Antibody Fv variants against an EfeO-type cupredoxin-like domain

Target, an EfeO-type cupredoxin-like domain-containing protein from Pseudomonadota: MTFPKILAVAFATAVLAGAAQAADLPTFQLEMADGVLKPSRIEVPAGQRIKIEVRNTGRGAVEFESVQLRKEKVLAPGAESFVVIAPLSPGEYKFFDDFHQQAQGVIVAK

Starting antibody Fv: VH: QVQLVQSGAEVKKPGASVKVSCKASGYTSPTDVIHWVRQAPGQGLEWMGRIILGYDNTKYAPRLQDRVTMTRDTSTSTVYMELSSLRSEDTAVYYCARREKISMAYWGQGTTVTVSS VL: DVVMTQSPLSLPVTLGQPASISCKSSQSLDDSNGKSTLNWFQQRPGQSPRRLIYWLDERDSGVPDRFSGSGSGTDFTLKISRVEAEDVGVYYCMQKYGQLFTFGQGTRLEIK

The predicted pose of the binder on its target:
């Protein structure tokens, strides 16, 4: 089940300066909550910049982290943020919640 | 501008416990991660564990997990490391370090703990 | 358990010359893109450790560009292109596996 586009709209003003161009990117949603990833598999188009909007709906801090993509983003409970990923070659790119390392996911570029 | 200030040197007898404090100054966040690393005289660095400043979330090195406890006081941005059942091989400098970009970016000044009979 | 083994343990270097420090892990640290969570730290005499390199090859803020990290699999290297007097100290590699961290035993760099 795909998640609907949840509004990063609440952050639109902080995003408009530099990330206004990011708002036009293919956008994918990730919910992280207390060691659970929704979804744990994110399919994205290869060869173009993408945006992943991340929100923490749990009670504790979470951290989106990918060694392969050199991305890390810590989110307090209730926080929303995003990462922009440079164009990917086709393949699988692991990510996880570093504060709950059993929570493992994959970005699949096709 | 991030600074970590540790408590002063300790001398302990075998079997006692020691509790070292580490106060973070400058900008802090409840999601900050503080590591503890020790170094015995003339030896290398040994990771002991870490704690998230604003939450009760800890991870300890397996060799020490039965003897180490890390706690925090978010109102003062202070973390504590307590090591129990001290032995002479626990004589070391104990460092706290704040994580930035996957590992220990900012280090405290170190706290010397001496365990002698 | 990942064991990190450094060589050499003692490295005398002539001022202005290059230096190279090796770090070997007991198992591969690569991900599917060949990236690694390897770090390098410097400890000058009488000082706390200081991070030099994170994410295998990213220099920390304020670290001179004469320091560089590289490697893959089980073999990693810290290079100093021209050793300066302030580079005297002990150098440690460190890796992250899961939520556990492991340091190498250290390499003492000395000016001969």
């Amino acid at each position: 089940m795909t998640f609907p586009k949840i509004l990063a709209v609440a952050f639109a003003t902080a995003v408009l300066a530099g990330a206004a161009q990011a708002a036009d990117l293919p956008t994918f949603q990730l919910e992280m909550a207390d060691g659970v990833l929704k979804p744990s598999r994110i399919e994205v188009p290869a060869g173009q910049r993408i945006k992943i909007e991340v929100r923490n709906t749990g009670r504790g801090a979470v951290e989106f982290e990918s060694v392969q993509l050199r991305k890390e983003k810590v989110l307090a409970p209730g926080a929303e943020s995003f990462v922009v990923i440079a164009p990917l070659s086709p393949g699988e790119y692991k990510f996880f919640d570093d504060f709950h390392q059993q929570a493992q996911g994959v970005i699949v570029a096709k | 501008q991030v600074q970590l200030v540790q408590s002063g040197a300790e001398v302990k007898k075998p079997g006692a416990s020691v509790k070292v404090s580490c106060k973070a100054s400058g900008y802090t966040s409840p999601t900050d991660v503080i590591h503890w690393v020790r170094q015995a005289p003339g030896q290398g660095l040994e990771w002991m564990g870490r704690i998230i400043l604003g939450y009760d979330n800890t991870k300890y090195a397996p060799r020490l997990q039965d003897r180490v406890t890390m706690t925090r006081d978010t109102s003062t941005s202070t973390v504590y490391m307590e090591l129990s059942s001290l032995r002479s091989e626990d004589t070391a400098v104990y460092y706290c370090a704040r994580r930035e970009k996957i590992s220990m970016a900012y280090w405290g000044q170190g706290t010397t703990v001496t365990v002698s009979s | 358990d990942v064991v990190m083994t450094q060589s050499p343990l003692s490295l005398p270097v002539t001022l202005g010359q290059p230096a190279s420090i090796s770090c070997k892990s007991s198992q591969s640290l690569d991900d599917s893109n060949g990236k690694s969570t390897l770090n390098w730290f410097q400890q000058r005499p009488g000082q706390s450790p200081r991070r030099l390199i994170y994410w295998l090859d990213e220099r920390d803020s304020g670290v001179p560009d004469r320091f560089s990290g590289s490697g893959s699999g089980t073999d990693f290297t810290l290079k100093i292109s021209r050793v300066e007097a302030e580079d005297v100290g002990v150098y440690y590699c460190m890796q992250k596996y899961g939520q556990l961290f492991t340091f190498g035993q250290g390499t003492r760099l000395e000016i001969k």

The site spanned strands and loops of the target. It combined acidic Glu63, Glu65, Glu72 and Asp98, basic Arg70, and nonpolar Val67, Val74, Ala76 and Phe99. Antibody residues are marked heavy or light and numbered sequentially along each chain; unmarked residues belong to the target. All structures and binding outcomes here were computed, and none was measured in an assay. Each candidate was built on the current lead, initially the starting Fv, and compared with it.

Light Trp55Lys lowered predicted affinity sharply. The tryptophan, in CDR-L2, had rested against Glu65, Val67 and Arg70, with a backbone hydrogen bond to Arg70. The candidate could not be placed reliably, perhaps because lysine lacked the broad ring and brought a positive charge near Arg70.

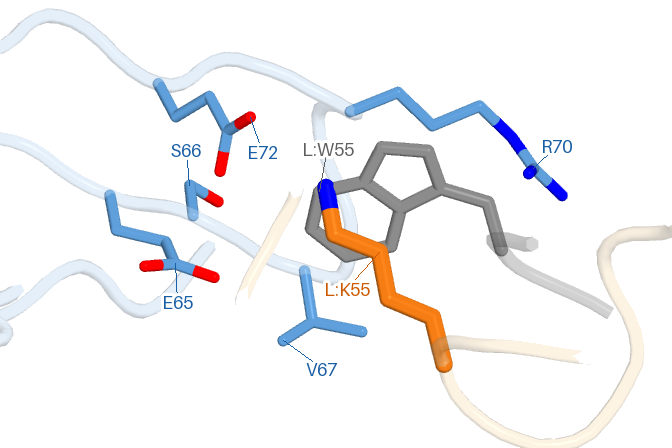
Light Trp55Lys, with the old side chain gray, the new one orange, and target residues including Glu65, Val67 and Arg70 blue. Dashes in these pictures mark polar contacts in a single prediction; the description keeps to bonds found in a majority of the models.

With light Asp31Tyr/Asn33Tyr, predicted affinity stayed about level. Both original CDR-L1 residues had touched Gln68. Light Tyr31 found no stable partner, while light Tyr33 lay against Lys94, Phe95, Gln104 and Gly105 and hydrogen-bonded to the Gly105 backbone. The new contacts brought no net benefit, and the pair was not kept.

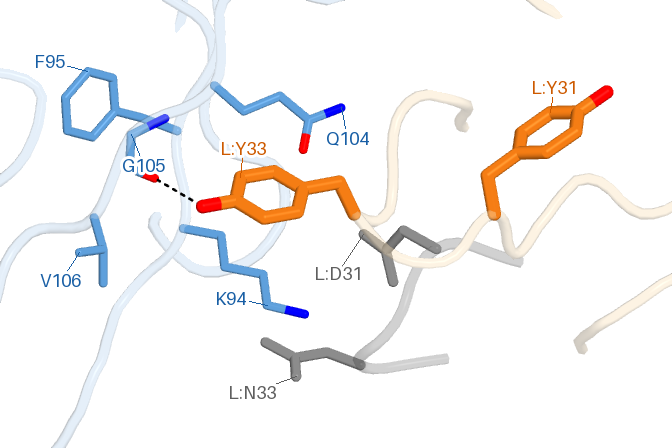
Light Asp31Tyr/Asn33Tyr with target Lys94, Phe95, Gln104 and Gly105.

Predicted affinity fell steeply with heavy Lys101Arg/light Lys96Asn. Heavy Lys101 had made a backbone hydrogen bond to Glu72, and light Lys96, in CDR-L3, had formed salt bridges with Glu65 and Asp98. No dependable binding geometry emerged. Removing the charge between those acids was a plausible cause, though neither replacement was tested alone.

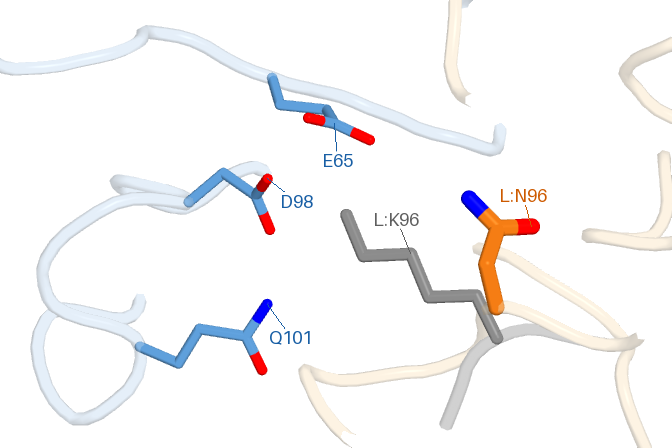
Light Lys96Asn, overlaid on the earlier pose, with target Glu65, Asp98 and Gln101.

Light Asn33Met/Asp57Leu left predicted affinity essentially unchanged and was set aside. The methionine grazed Lys94, Phe96 and Gln104 instead of Gln68, and the leucine gave up a salt bridge to Arg70 for a glancing contact. That bridge appeared dispensable here, possibly because light Glu58 offered another.

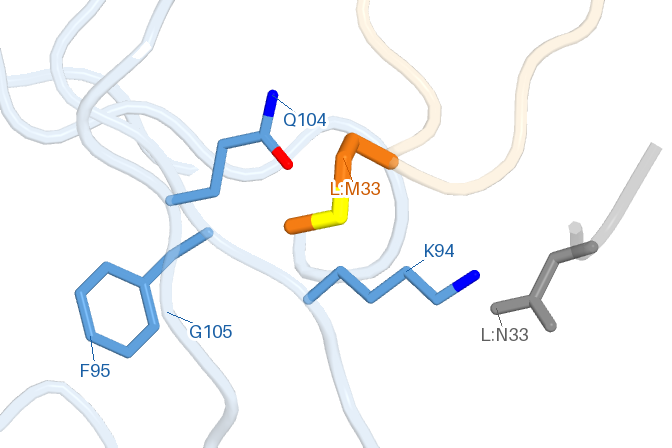
Light Asn33Met with target Lys94, Phe95 and Gln104.

Heavy Tyr55Asp/light Lys96Ser caused a large fall in predicted affinity. The CDR-H2 tyrosine had covered Ala61 and Pro77, a nonpolar patch ill suited to aspartate, and serine could not reproduce the lysine's salt bridges. Either loss might explain why the complex could not be modelled with confidence.

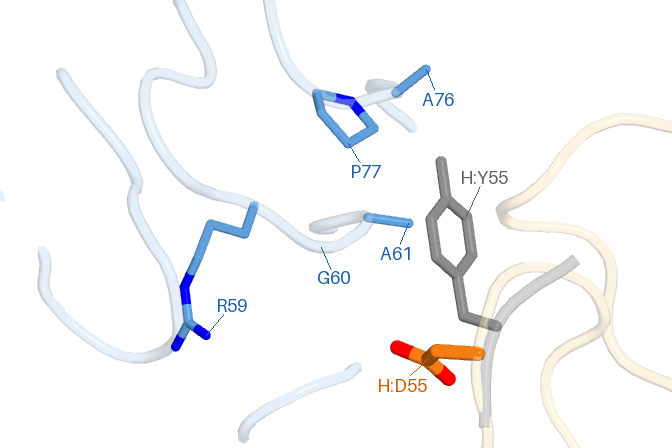
Heavy Tyr55Asp, overlaid on the earlier pose, with target Ala61, Ala76 and Pro77.

For light Lys35Arg/Asp57Gln, predicted affinity fell. Light Lys35 had sat close to the like-charged Arg70, which light Asp57 bridged. The new placement was uncertain, but keeping the positive charge while removing a compensating acid may have worsened the repulsion.

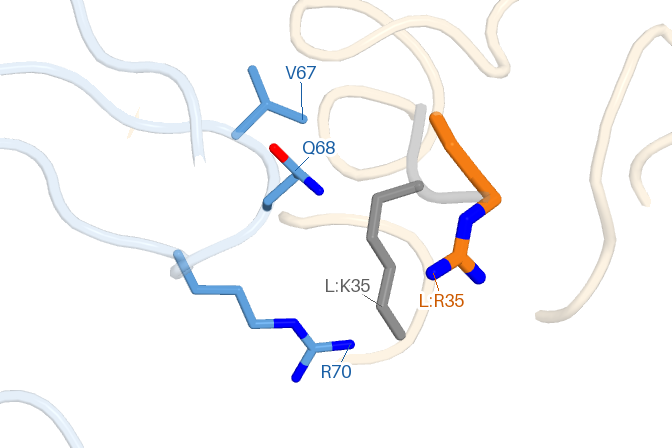
Light Lys35Arg with target Val67, Gln68 and Arg70.

Light Trp55Val/Asp57Tyr sent predicted affinity far below that of the current lead. This candidate removed both the ring and an acid that had engaged Arg70, and it had no convincing pose. Valine was probably too small to cover the tryptophan's surface, although the tyrosine may have contributed too.

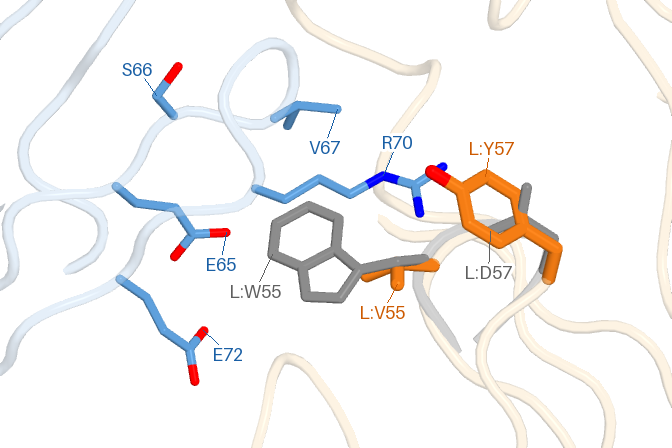
Light Trp55Val/Asp57Tyr, overlaid on the earlier pose, with target Glu65, Val67 and Arg70.

Predicted affinity dropped heavily with heavy Arg99Met/light Trp55Met. The CDR-H3 arginine had formed a salt bridge with Glu63, and the methionines supplied neither its charge nor the tryptophan's flat face. Their contacts could not be established, nor their effects separated.

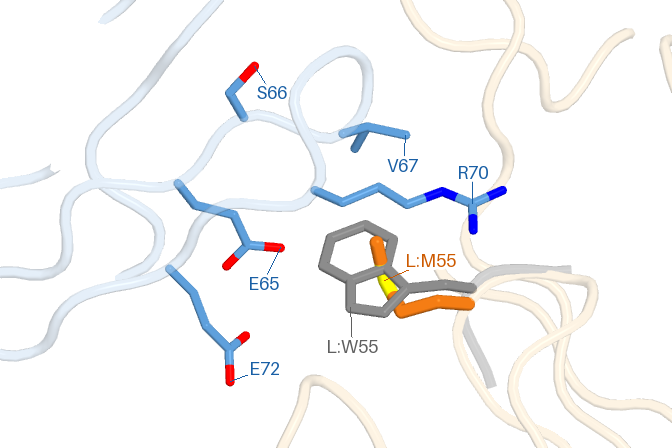
Light Trp55Met, overlaid on the earlier pose, with target Glu65, Val67 and Arg70.

Heavy Ile102Arg/light Gly98Asn made little difference to predicted affinity and was not retained. The arginine kept the backbone hydrogen bond to Glu72 and added a salt bridge to Glu65. The asparagine lost the glycine's backbone bond to Gln101, and light Gln99 also lost contact there, so gain and loss may have cancelled.

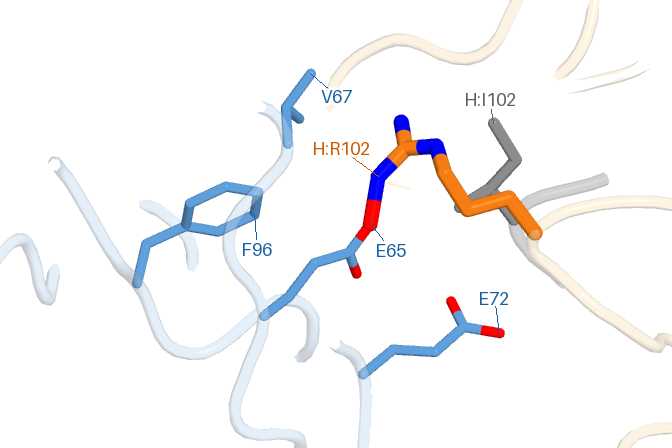
Heavy Ile102Arg with target Glu65, Val67, Glu72 and Phe96.

After light Glu58Gln, predicted affinity held steady, and the current lead remained the starting Fv. Glutamine still lay against Arg70 but without the salt bridge, and light Trp55 lost its Val67 contact. One acid beside Arg70, here light Asp57, seemed sufficient.

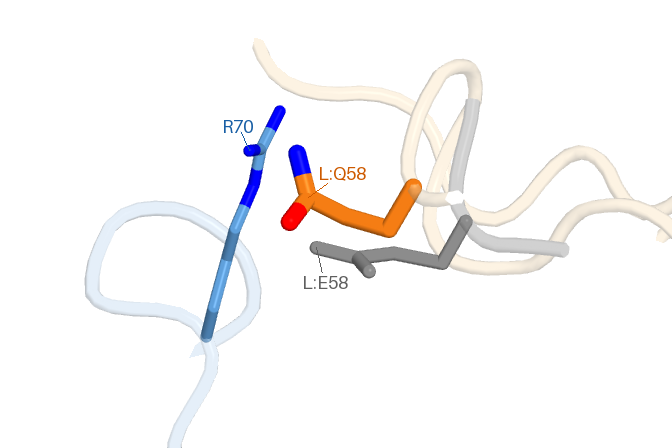
Light Glu58Gln with target Arg70.

A steep fall in predicted affinity followed light Trp55Asn. The small polar amide presumably could not replace the ring across Glu65, Val67 and Arg70, and no reliable complex resulted. Since asparagine is neutral, added charge was unlikely to be the whole explanation for the earlier lysine result.

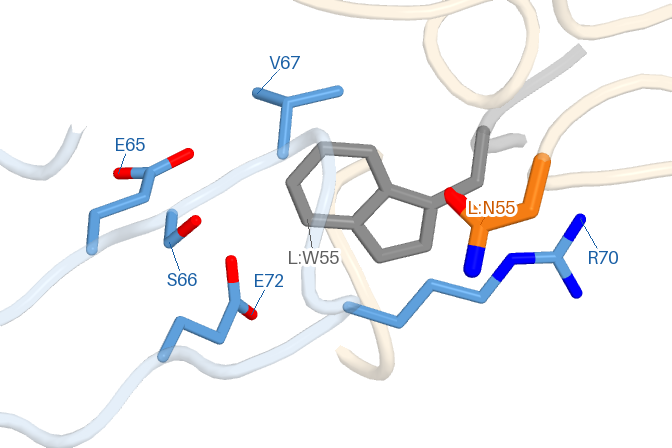
Light Trp55Asn with target Glu65, Val67 and Arg70.

Heavy Tyr55Gln/light Ser36Pro reduced predicted affinity. Glutamine removed the ring from Ala61 and Pro77. The serine had only brushed Val67, but proline could have distorted CDR-L1. With the pose unresolved, both explanations stayed open.

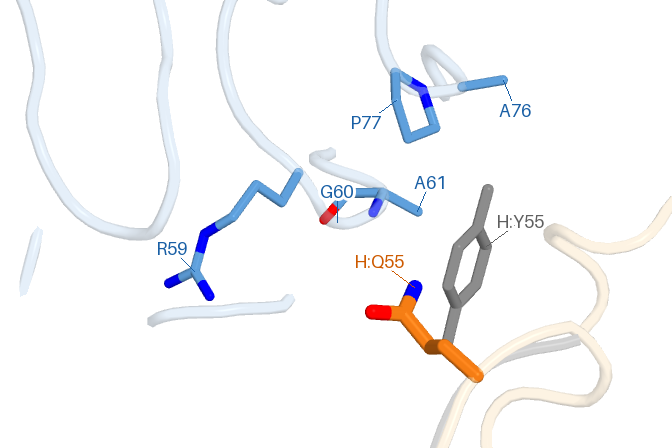
Heavy Tyr55Gln, overlaid on the earlier pose, with target Ala61, Ala76 and Pro77.

With heavy Tyr55Thr/light Asp57Thr, predicted affinity fell a long way. Short polar side chains replaced the ring at Ala61 and Pro77 and an acid at Arg70, leaving no trustworthy model of the complex. Weakening two separate patches together may have been too costly.

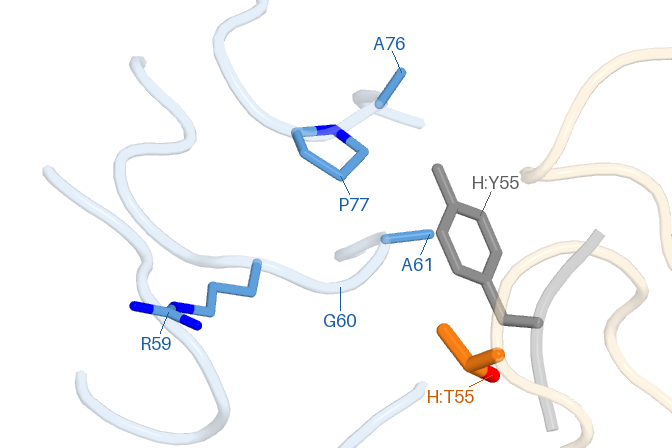
Heavy Tyr55Thr with target Ala61, Ala76 and Pro77.

Heavy Val33Ile/light Lys35Tyr raised predicted affinity and became the current lead. The larger isoleucine, in CDR-H1, settled against Phe99, which valine had scarcely reached. The tyrosine removed a positive charge near Arg70, lay against Phe96 and Gln104, and hydrogen-bonded to Gln104 and the Gln101 backbone. Heavy Arg99 also gained a salt bridge to Glu65. Closer packing and reduced repulsion could both have helped.

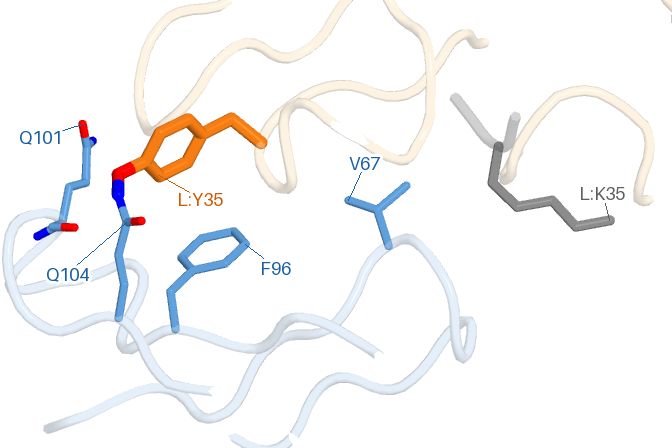
Light Lys35Tyr with target Phe96, Gln101 and Gln104.

Predicted affinity plunged with light Asp57Phe/Lys96Asp. The original residues had formed salt bridges with Arg70 and with Glu65 and Asp98, respectively. No pose could be assigned securely. An aspartate facing two acids would be expected to repel them, though the phenylalanine's share was unknown.

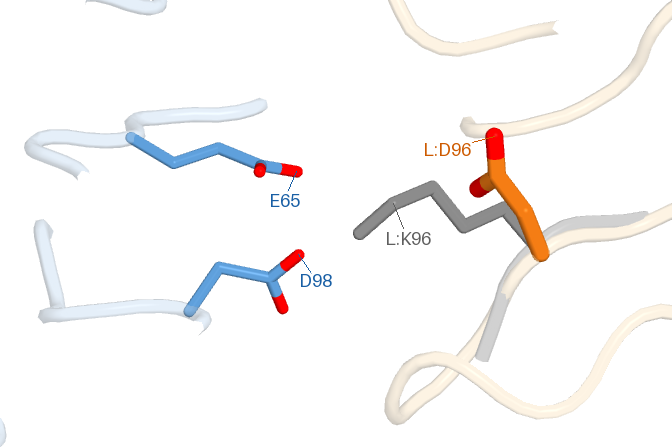
Light Lys96Asp, overlaid on the earlier pose, with target Glu65 and Asp98.

For heavy Tyr55Leu/light Glu58Asp, predicted affinity rose, and both replacements were carried forward. Leucine kept the Pro77 contact and met Ala76 instead of Ala61, while the shorter acid preserved the Arg70 bridge. Light Trp55 gained contact with Lys71, and light Gln99 with Glu63 and Phe99. Heavy Ile33 lost Phe99, and heavy Arg99 lost bridges to Glu65 and Asp98. The benefit may have come from this wider resettling.

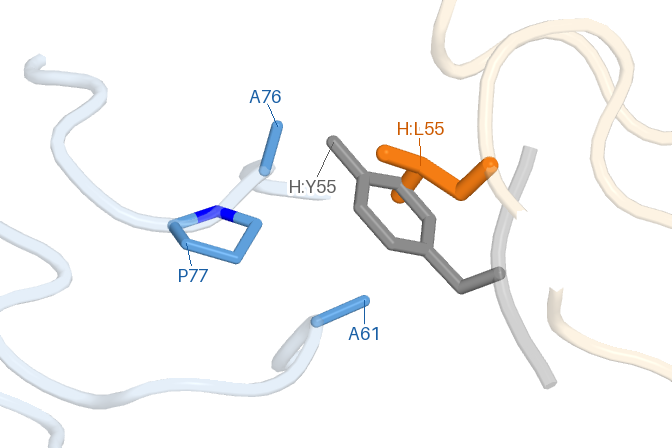
Heavy Tyr55Leu with target Ala61, Ala76 and Pro77.

Heavy Arg99His increased predicted affinity and joined the current lead. Arginine had by then bridged Glu63 and Glu72, whereas histidine sat against Glu72 and hydrogen-bonded to it. Heavy Thr31 lost its Ala76 contact. These changes did not readily explain the rise, though a compact ring may have fitted the space better.

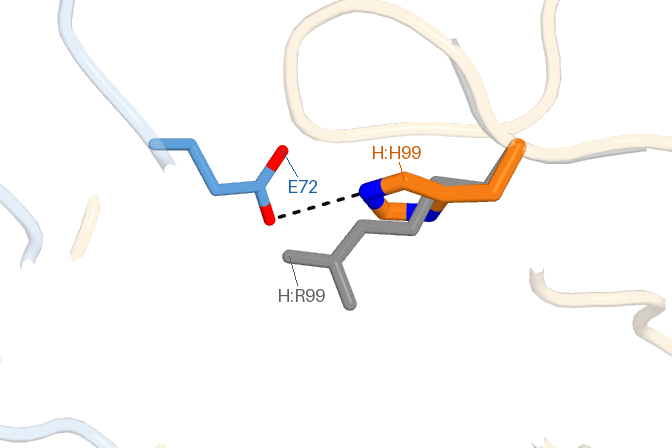
Heavy Arg99His with target Glu72.

Heavy Leu55Tyr/light Tyr97Ile lowered predicted affinity and was dropped. The restored tyrosine touched Pro77 as well as the leucine's partner Ala76, but the CDR-L3 isoleucine failed to maintain the old contact with Gln101. That loss, a preference for leucine in CDR-H2, or both could account for the fall.

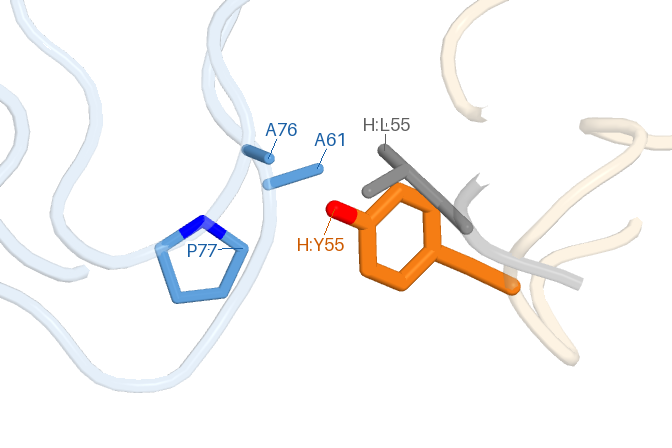
Heavy Leu55Tyr with target Ala61, Ala76 and Pro77.

The best design overall carried heavy Val33Ile/Tyr55Leu/Arg99His and light Lys35Tyr/Glu58Asp. Its predicted affinity was far above that of the starting Fv, and its interface was modelled confidently.

Its sequence was: VH: QVQLVQSGAEVKKPGASVKVSCKASGYTSPTDIIHWVRQAPGQGLEWMGRIILGLDNTKYAPRLQDRVTMTRDTSTSTVYMELSSLRSEDTAVYYCARHEKISMAYWGQGTTVTVSS VL: DVVMTQSPLSLPVTLGQPASISCKSSQSLDDSNGYSTLNWFQQRPGQSPRRLIYWLDDRDSGVPDRFSGSGSGTDFTLKISRVEAEDVGVYYCMQKYGQLFTFGQGTRLEIK

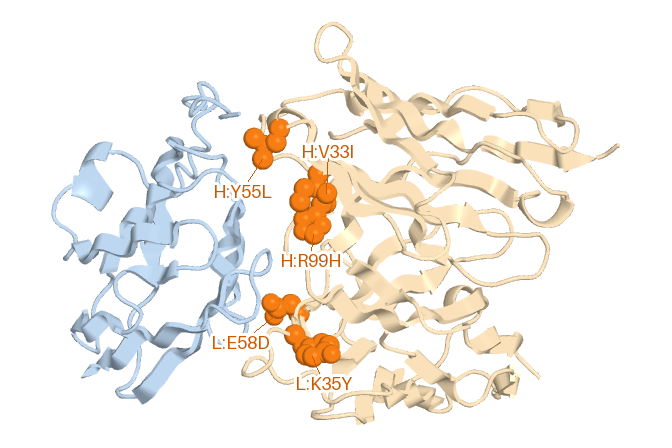
The final complex, with the target pale blue, the antibody pale orange, and side chains that differ from the start as orange spheres.

The predictions favored a broad aromatic ring and a well-placed positive charge. In the final model, light Trp55 lay across Ser66, Val67, Arg70 and Lys71, and light Lys96 formed salt bridges with Glu63, Glu65, Glu72 and Asp98. Every candidate that replaced either lost much predicted affinity, although only the tryptophan was replaced alone. Light Asp57 and light Asp58 paired with Arg70, where one acid could sometimes be spared. Light Tyr97 met Gln101, light Gly98 and light Gln99 hydrogen-bonded to Asp98, and heavy Ile102 made a backbone bond to Glu72.

Around these, the predictions preferred histidine to arginine at heavy 99, facing Glu72, and supported nonpolar contacts from heavy Leu55 to Ala76 and heavy Ile52 to Phe99. Heavy Ile33 and light Tyr35 were favored as a pair, yet neither kept a steady contact in the final model, so removing the charge near Arg70 may have mattered more. The changes to avoid were loss of the ring at light 55 and, on evidence from paired replacements, a neutral or acidic residue at light 96, a smaller polar residue at heavy 55, and a positive charge at light 35.